# Side-chain replacements in a nanobody directed at a Pam3 gp18 domain protein

A protein surface built from β-strands and loops poses a mixed chemical problem: a binder must cover nonpolar side chains without leaving nearby backbone groups and charges short of partners. Here that surface belonged to the cyanophage baseplate Pam3 plug gp18 domain-containing protein of *Formicincola oecophyllae*.

Target sequence, possibly one domain of the protein: MITIYFEPSQYTAPPFQFSCALAEDNMTVSITWNAAAGRWYFRLQDGSFETLLYRPLIASPVDYDFNLVAGLSASSIVFREATQMFEITP

Starting nanobody sequence: QVQLQESGGGLVQAGGSLRLSCAASGTSERYLLMGWYRQAPGKEREFVATITLGGRTIYADSVKGRFTISRDNAKNTVYLQMNSLKPEDTAVYYCAVQSRSPYARLYWGQGTQVTVSS

Folding the sequences together gives this model.
Amino acid sequence: MITIYFEPSQYTAPPFQFSCALAEDNMTVSITWNAAAGRWYFRLQDGSFETLLYRPLIASPVDYDFNLVAGLSASSIVFREATQMFEITP
Amino acid sequence: QVQLQESGGGLVQAGGSLRLSCAASGTSERYLLMGWYRQAPGKEREFVATITLGGRTIYADSVKGRFTISRDNAKNTVYLQMNSLKPEDTAVYYCAVQSRSPYARLYWGQGTQVTVSS
């Protein structure tokens, strides 16, 4: 398990971004503020930079894992509200 | 490039204590997150503890109550106080840091050996 801390900053470019190795490919995660929805969005791109998923950043409470990439990857990515960390399990 | 220097590892008897240190250099930027991972022979690297720039701490369940992470922001240094050590704590301990860059990644130290004898 690898952790990446996301400190919410104001609407500045570029978006917060990191790479992670998932079972299927080396992926790129981007976190952007969606002003129309008033919340952070989660974007997953594969090794060819094709967007596989674009969805609200849904945080998990301490006792429940909401896997942001469920149905797309055998790996998991969870954003933990209490710690503000992404938990990546390849 | 970020450079990390671990120290404080060694051989200790079960029930003993060690204090690990990791000094980070290569930029004047304060690191957003500093932490410790460990890897035992034949096992995958596992999370131990992290501490944010603001002082928030997270621990693996296996070390809660025994290990304490702290940091000195002026020195860009993270510490791991390891108490009540067990043989299963035997591993190479790696320092890791995350900068404030929008392109986030972990930078890794070379590791320090901790051996806990029974």
């Amino acid at each position: 398990m690898i952790t990446i801390y996301f400190e919410p900053s104001q609407y500045t470019a570029p978006p917060f971004q990191f790479s992670c190795a998932l079972a299927e490919d080396n992926m790129t995660v981007s976190i952007t503020w969606n002003a129309a929805a008033g919340r952070w969005y989660f974007r997953l791109q594969d090794g060819s930079f094709e967007t596989l998923l674009y969805r609200p950043l849904i945080a998990s409470p301490v006792d429940y894992d909401f896997n942001l990439v469920a149905g797309l990857s055998a790996s998991s990515i969870v954003f933990r509200e209490a710690t503000q960390m992404f938990e990546i399990t390849p | 490039q970020v450079q990390l220097q671990e120290s404080g590892g060694g051989l200790v008897q079960a029930g003993g204590s060690l204090r690990l240190s990791c000094a980070a250099s290569g930029t004047s930027e304060r690191y957003l997150l500093m932490g410790w991972y460990r890897q035992a022979p034949g096992k995958e690297r596992e999370f131990v503890a992290t501490i944010t720039l603001g002082g928030r701490t997270i621990y693996a369940d296996s070390v809660k109550g025994r290990f304490t992470i702290s940091r000195d922001n002026a020195k860009n240094t993270v510490y791991l106080q390891m108490n009540s050590l067990k043989p299963e704590d035997t591993a190479v301990y790696y320092c890791a840091v995350q900068s404030r860059s929008p392109y986030a990644r972990l930078y890794w130290g070379q590791g320090t050996q901790v051996t806990v004898s029974s």

All structures were predicted, and every effect on binding described here came from a computed interface score rather than an experiment. Numbering is sequential along each chain and follows no antibody scheme. Each trial made one replacement in the template, meaning the best design up to that point.

In the starting model, all three of the nanobody's variable loops (CDR1, CDR2 and CDR3) touched the target, while framework residues met its N-terminal segment.

## Trial 1: isoleucine 58 to tyrosine

Replacing isoleucine 58 with tyrosine gave a design inferior by the score, and the starting sequence remained the template. The CDR2 isoleucine had rested against target Thr83 and Met85. The variant could not be placed reliably, so crowding by the larger ring is only a possible explanation.

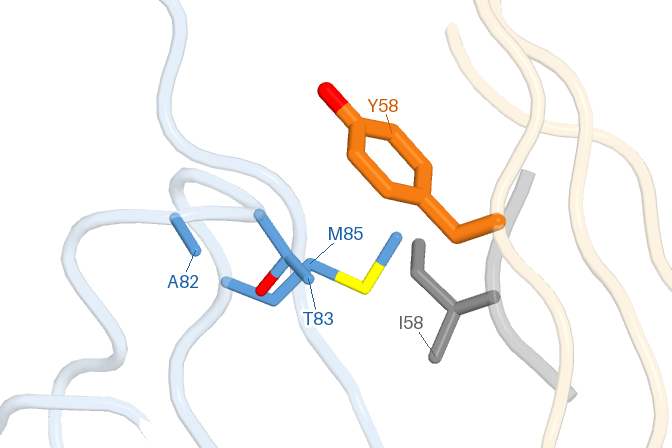
Isoleucine 58 to tyrosine, with the old side chain in gray, the new one in orange, and target Ala82, Thr83 and Met85 in blue. Dashes in these pictures mark polar contacts in a single prediction; the text counts only contacts that most of the models share.

## Trial 2: threonine 50 to glutamine

Threonine 50 to glutamine was inferior by the score and was set aside. This CDR2 threonine had only grazed target Thr3 and Met85, and the variant yielded no dependable model of the complex. The position may have lacked room for a longer side chain.

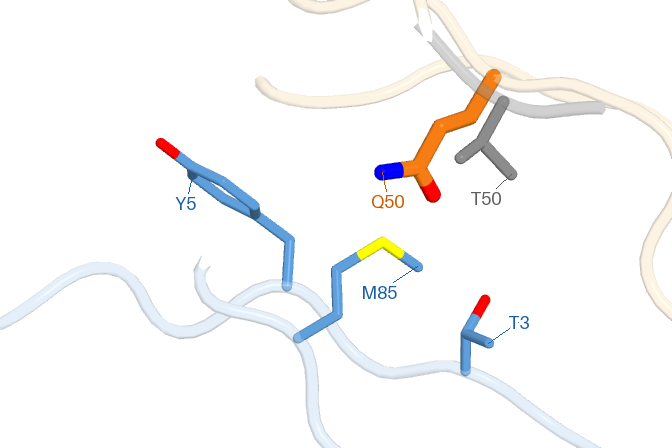
Threonine 50 to glutamine, beside target Thr3, Tyr5 and Met85.

## Trial 3: serine 99 to threonine

With serine 99 changed to threonine, the design was far superior by the score and became the template. Neither residue at this CDR3 position touched the target consistently. Elsewhere, new packing appeared between binder Leu33 and target Thr3, binder Thr52 and target Met85, and binder Arg100 and target Glu7. Binder Tyr37 lost its hydrogen bond to the Thr3 side chain, and binder Arg56 ceased to lie against target Thr83.

The β-branch of threonine restricts backbone freedom, so the replacement may have acted indirectly, by settling the loop into a more suitable shape.

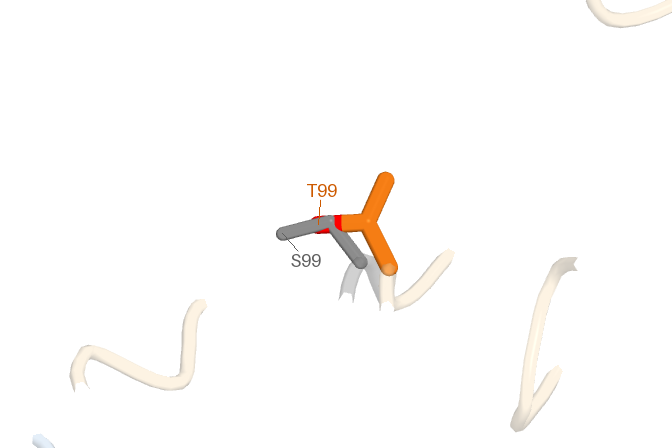
Serine 99 to threonine, with no target residue near enough to be drawn.

## Trial 4: isoleucine 58 to threonine

The score rated isoleucine 58 to threonine inferior, and isoleucine stayed. Packing against target Thr83 and Met85 dwindled to marginal contact, while binder Leu33, Thr52 and Leu106 parted from target Thr3, Met85 and Ile2, respectively. Taken with the tyrosine result, this suggested a preference for a medium-sized aliphatic group beside the methionine.

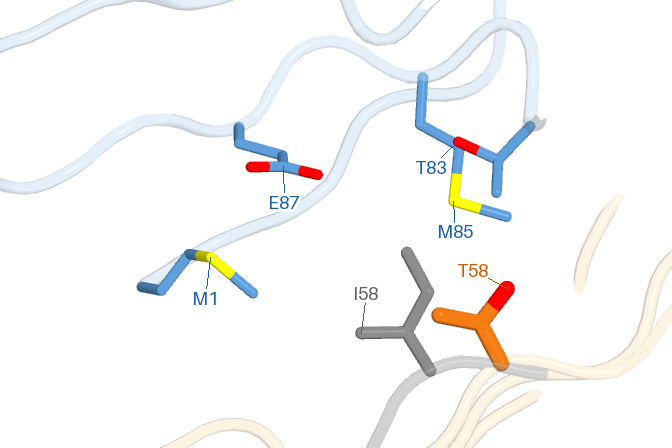
Isoleucine 58 to threonine, with target Met1, Thr83, Met85 and Glu87.

## Trial 5: arginine 56 to isoleucine

Arginine 56 to isoleucine proved superior by the score and was carried forward. In the template, this CDR2 arginine had donated a hydrogen bond to the backbone of target Ala82. Isoleucine instead lay against Thr83, the next residue of the same helix. A compact nonpolar contact may have been worth more than a hydrogen bond that required holding a long, charged side chain in place.

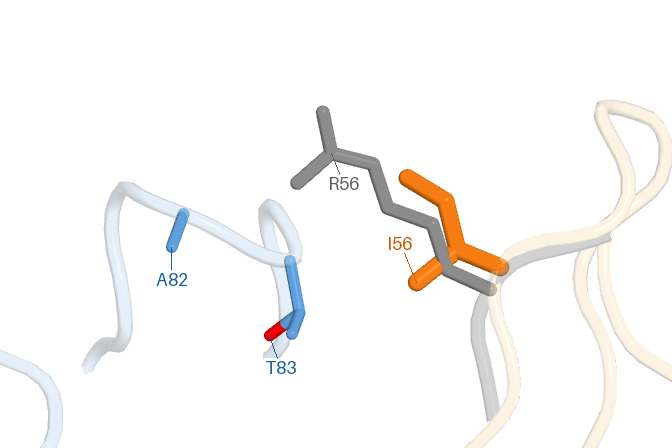
Arginine 56 to isoleucine, next to target Ala82 and Thr83.

## Trial 6: proline 102 to isoleucine

Changing proline 102 to isoleucine made the design inferior by the score, so proline was retained. Both CDR3 residues contacted target Pro14 and formed a main-chain hydrogen bond with target Gln17, but binder Leu33 lost its contact with target Tyr5. Since the local interactions survived, the proline ring probably mattered for the shape of the loop.

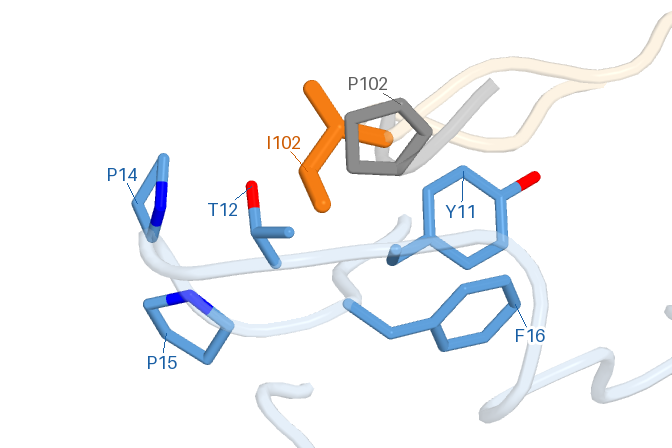
Proline 102 to isoleucine, with target Tyr11, Thr12, Pro14, Pro15 and Phe16.

## Trial 7: arginine 100 to asparagine

Arginine 100 to asparagine left the score essentially unchanged and was not adopted. The CDR3 arginine had lain along target Glu7 and formed a salt bridge with it, whereas asparagine made a backbone hydrogen bond to target Tyr11. The new bond may have compensated, or the salt bridge may have contributed little, as is common where water competes for the charges.

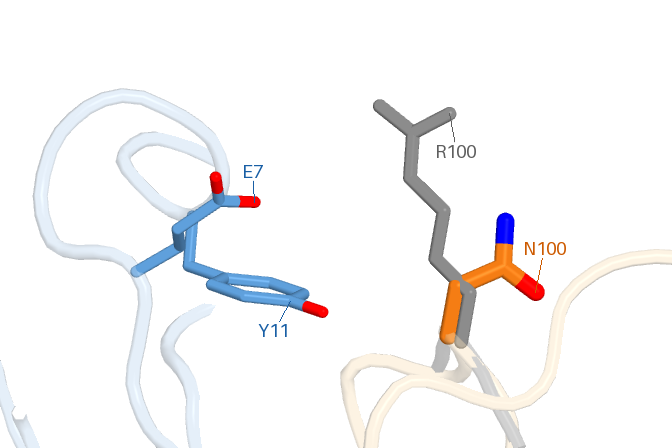
Arginine 100 to asparagine, near target Glu7 and Tyr11.

## Trial 8: leucine 106 to valine

Shortening leucine 106 to valine produced a design far inferior by the score, and it was discarded. This CDR3 leucine had nestled against Ile2 and Ile4 on one face of a target strand. No trustworthy arrangement emerged for the variant, but valine, one carbon shorter, plausibly failed to reach that hydrophobic pair.

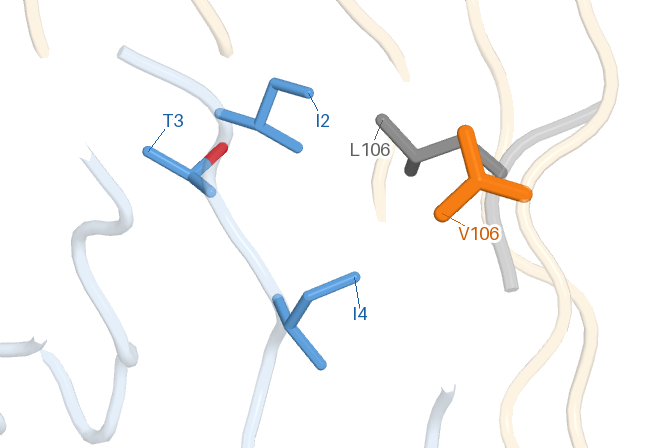
Leucine 106 to valine, opposite target Ile2, Thr3 and Ile4.

## Trial 9: serine 28 to threonine

By the score, serine 28 to threonine was about equal to the template, which was kept. Neither residue at this CDR1 position made lasting contact with the target, so the added methyl group apparently had little to act on.

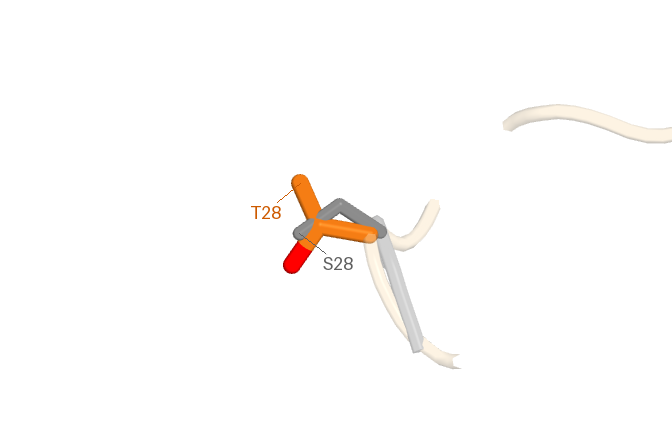
Serine 28 to threonine, with no target residue within drawing range.

## Trial 10: arginine 100 to leucine

The replacement of arginine 100 by leucine was inferior by the score and was dropped. Leucine gave up the packing and salt bridge with target Glu7 and found no other partner, and binder Leu32 also lost touch with that glutamate. Because asparagine had been tolerated, the position seemed to favor a polar residue without requiring a positive charge.

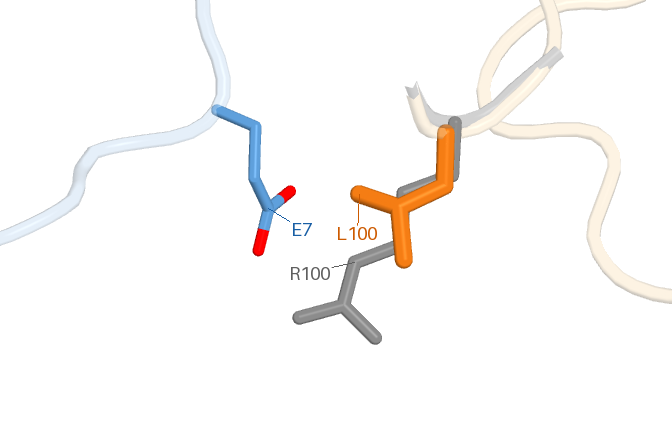
Arginine 100 to leucine, with target Glu7.

## Trial 11: leucine 32 to isoleucine

Leucine 32 to isoleucine made no appreciable difference to the score, and leucine remained. The CDR1 leucine had touched target Tyr5 and Glu7, while its isomer touched only Tyr5. Contact with the aromatic ring thus appeared sufficient for a side chain of this size.

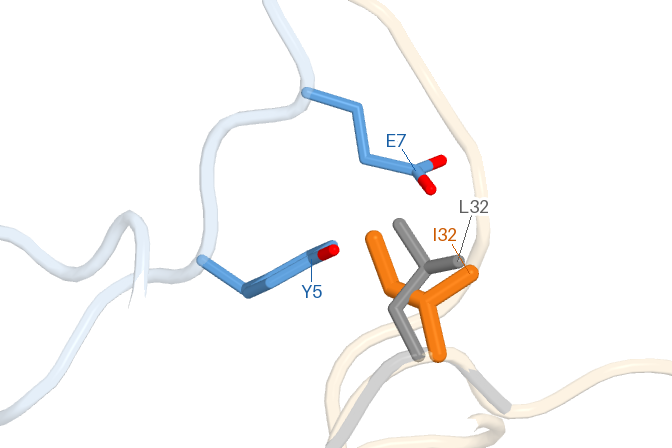
Leucine 32 to isoleucine, beside target Tyr5 and Glu7.

## Trial 12: threonine 50 to tyrosine

Threonine 50 to tyrosine was far inferior by the score and was not kept. In the current template, threonine sat against target Met85; the variant's position on the target was uncertain. Glutamine and tyrosine had now both fared poorly, the bulkier one more so, which pointed to limited space.

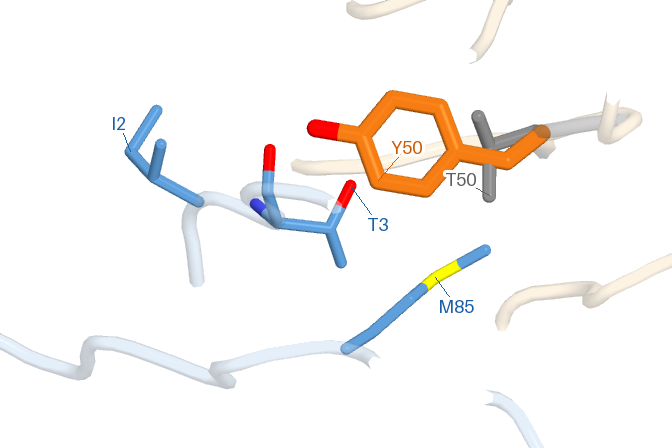
Threonine 50 to tyrosine, laid onto the template's pose, with target Ile2, Thr3 and Met85.

## Trial 13: leucine 32 to phenylalanine

When leucine 32 became phenylalanine, the design was far inferior by the score, and the template stood. Phenylalanine met target Tyr5 and Glu7 just as leucine had, so the contacts did not explain the result. Given the tolerance of isoleucine, the bulk or flat shape of the ring may have been responsible.

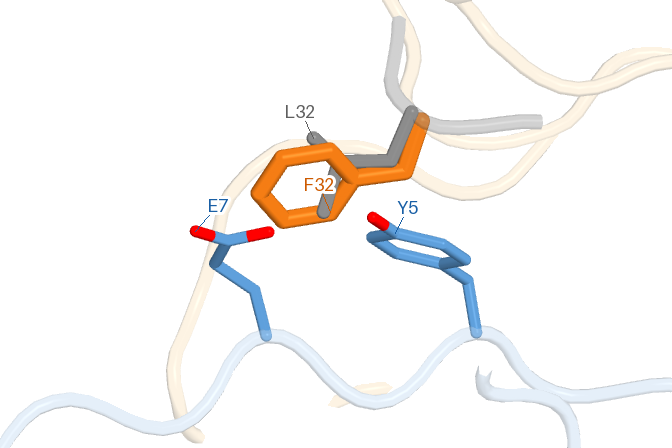
Leucine 32 to phenylalanine, beside target Tyr5 and Glu7.

## Trial 14: tyrosine 103 to phenylalanine

Tyrosine 103 to phenylalanine scored about level with the template and was not carried forward. Both rings at this CDR3 position leaned on target Pro14 and Gln17, implying that the hydroxyl group added little.

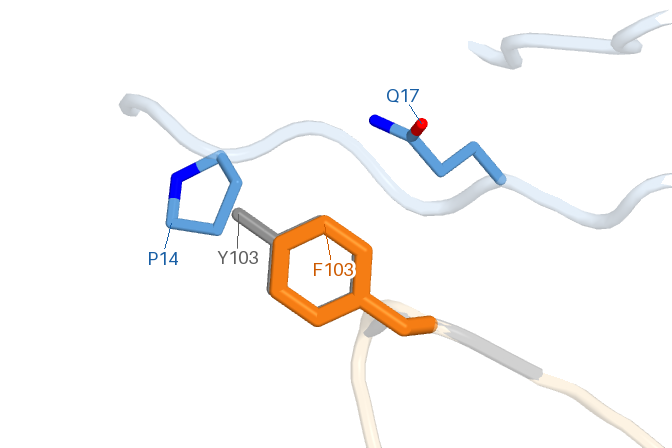
Tyrosine 103 to phenylalanine, with target Pro14 and Gln17.

## Trial 15: leucine 106 to arginine

Exchanging leucine 106 for arginine gave a design far inferior by the score, so leucine stayed. It had covered target Ile2 and Ile4, and the variant could not be modelled on the target with confidence. Those isoleucines offer a charge no partner. With valine also disfavored, the site appeared to need both nonpolar character and sufficient reach.

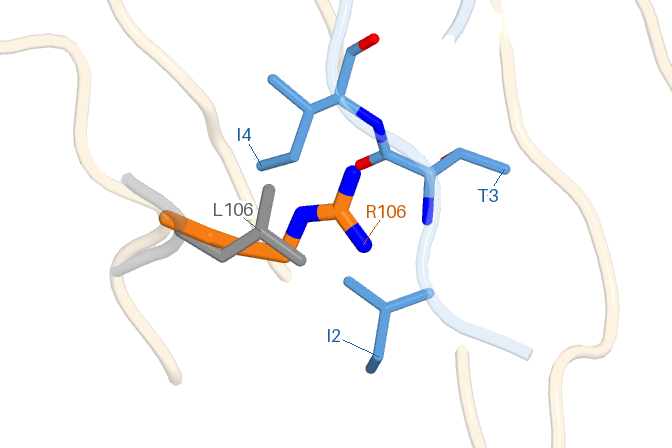
Leucine 106 to arginine, laid onto the template's pose, with target Ile2, Thr3 and Ile4.

## Trial 16: alanine 104 to leucine

Alanine 104 to leucine was far inferior by the score and was rejected. The CDR3 alanine had touched target Phe16 and shared a main-chain hydrogen bond with Gln17. Leucine kept both interactions and added packing with target Ile4, Phe6, Gln17 and Phe18, while binder Pro102 reached Phe16.

However, binder Leu32, Leu33 and Thr50 lost contact with target Glu7, Thr3 and Met85, respectively. The larger side chain may have acted as a wedge, gaining neighbors locally at the expense of the wider fit.

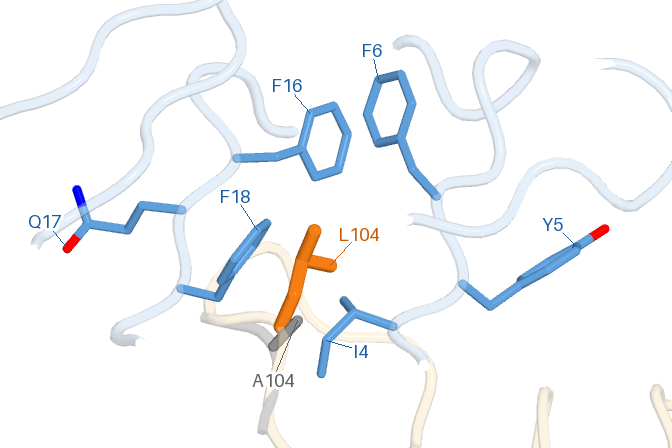
Alanine 104 to leucine, among target Ile4, Tyr5, Phe6, Phe16, Gln17 and Phe18.

## Trial 17: arginine 30 to isoleucine

Arginine 30 to isoleucine was superior by the score and entered the template. Neither side chain at this CDR1 position engaged the target steadily, so the contacts left the gain unexplained. An effect on loop conformation is one possibility.

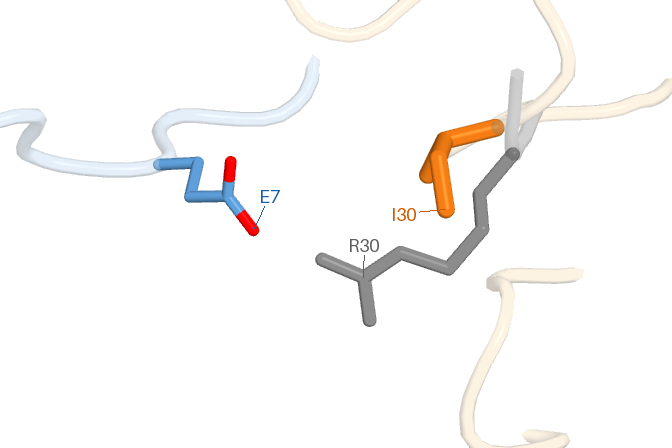
Arginine 30 to isoleucine, with target Glu7.

## The resulting design and the preferences of the site

The best design combined serine 99 to threonine, arginine 56 to isoleucine and arginine 30 to isoleucine. It was far superior to the start by the score, and its interface was predicted with confidence.

Final sequence: QVQLQESGGGLVQAGGSLRLSCAASGTSEIYLLMGWYRQAPGKEREFVATITLGGITIYADSVKGRFTISRDNAKNTVYLQMNSLKPEDTAVYYCAVQTRSPYARLYWGQGTQVTVSS

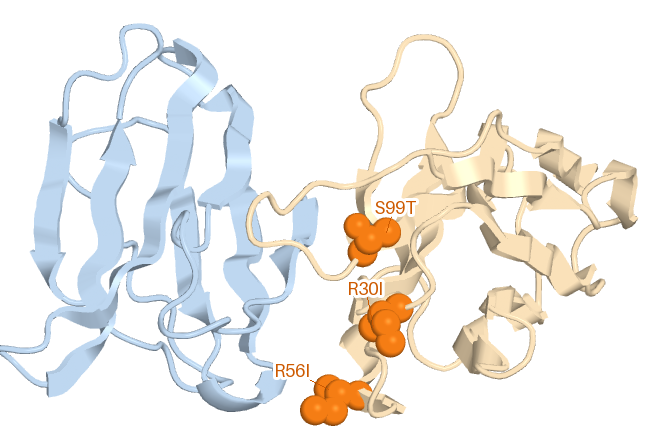
The whole final complex, with the target in pale blue, the binder in pale orange, and side chains that differ from the start as orange spheres.

The predictions favored nonpolar cover for the target's N-terminal strand. Binder Leu106 met target Ile2 and Ile4, and neither valine nor arginine could stand in for it. Binder Leu33, Tyr37, Phe47, Gln98 and Trp108 also lined this strand, with Tyr37 and Gln98 hydrogen-bonding to its backbone, although none of these was varied. Around target Thr83 and Met85, the preferred binder residues were isoleucines at 56 and 58 and a small threonine at 50.

Along target Pro14 to Gln17, the models favored binder Pro102 and Ala104, both making main-chain hydrogen bonds, and accepted either aromatic ring tried at 103. Near target Tyr5 and Glu7, they favored an aliphatic residue at binder position 32 and a polar one at 100. Thr99 and Ile30 helped without steady contact, so loop positions outside the interface also deserve attention.

For predicted binding, the changes to avoid were added bulk at 32, 50 or 104, a polar or aromatic residue at 58, a nonpolar one at 100, loss of the proline at 102, and a shorter or charged side chain at 106.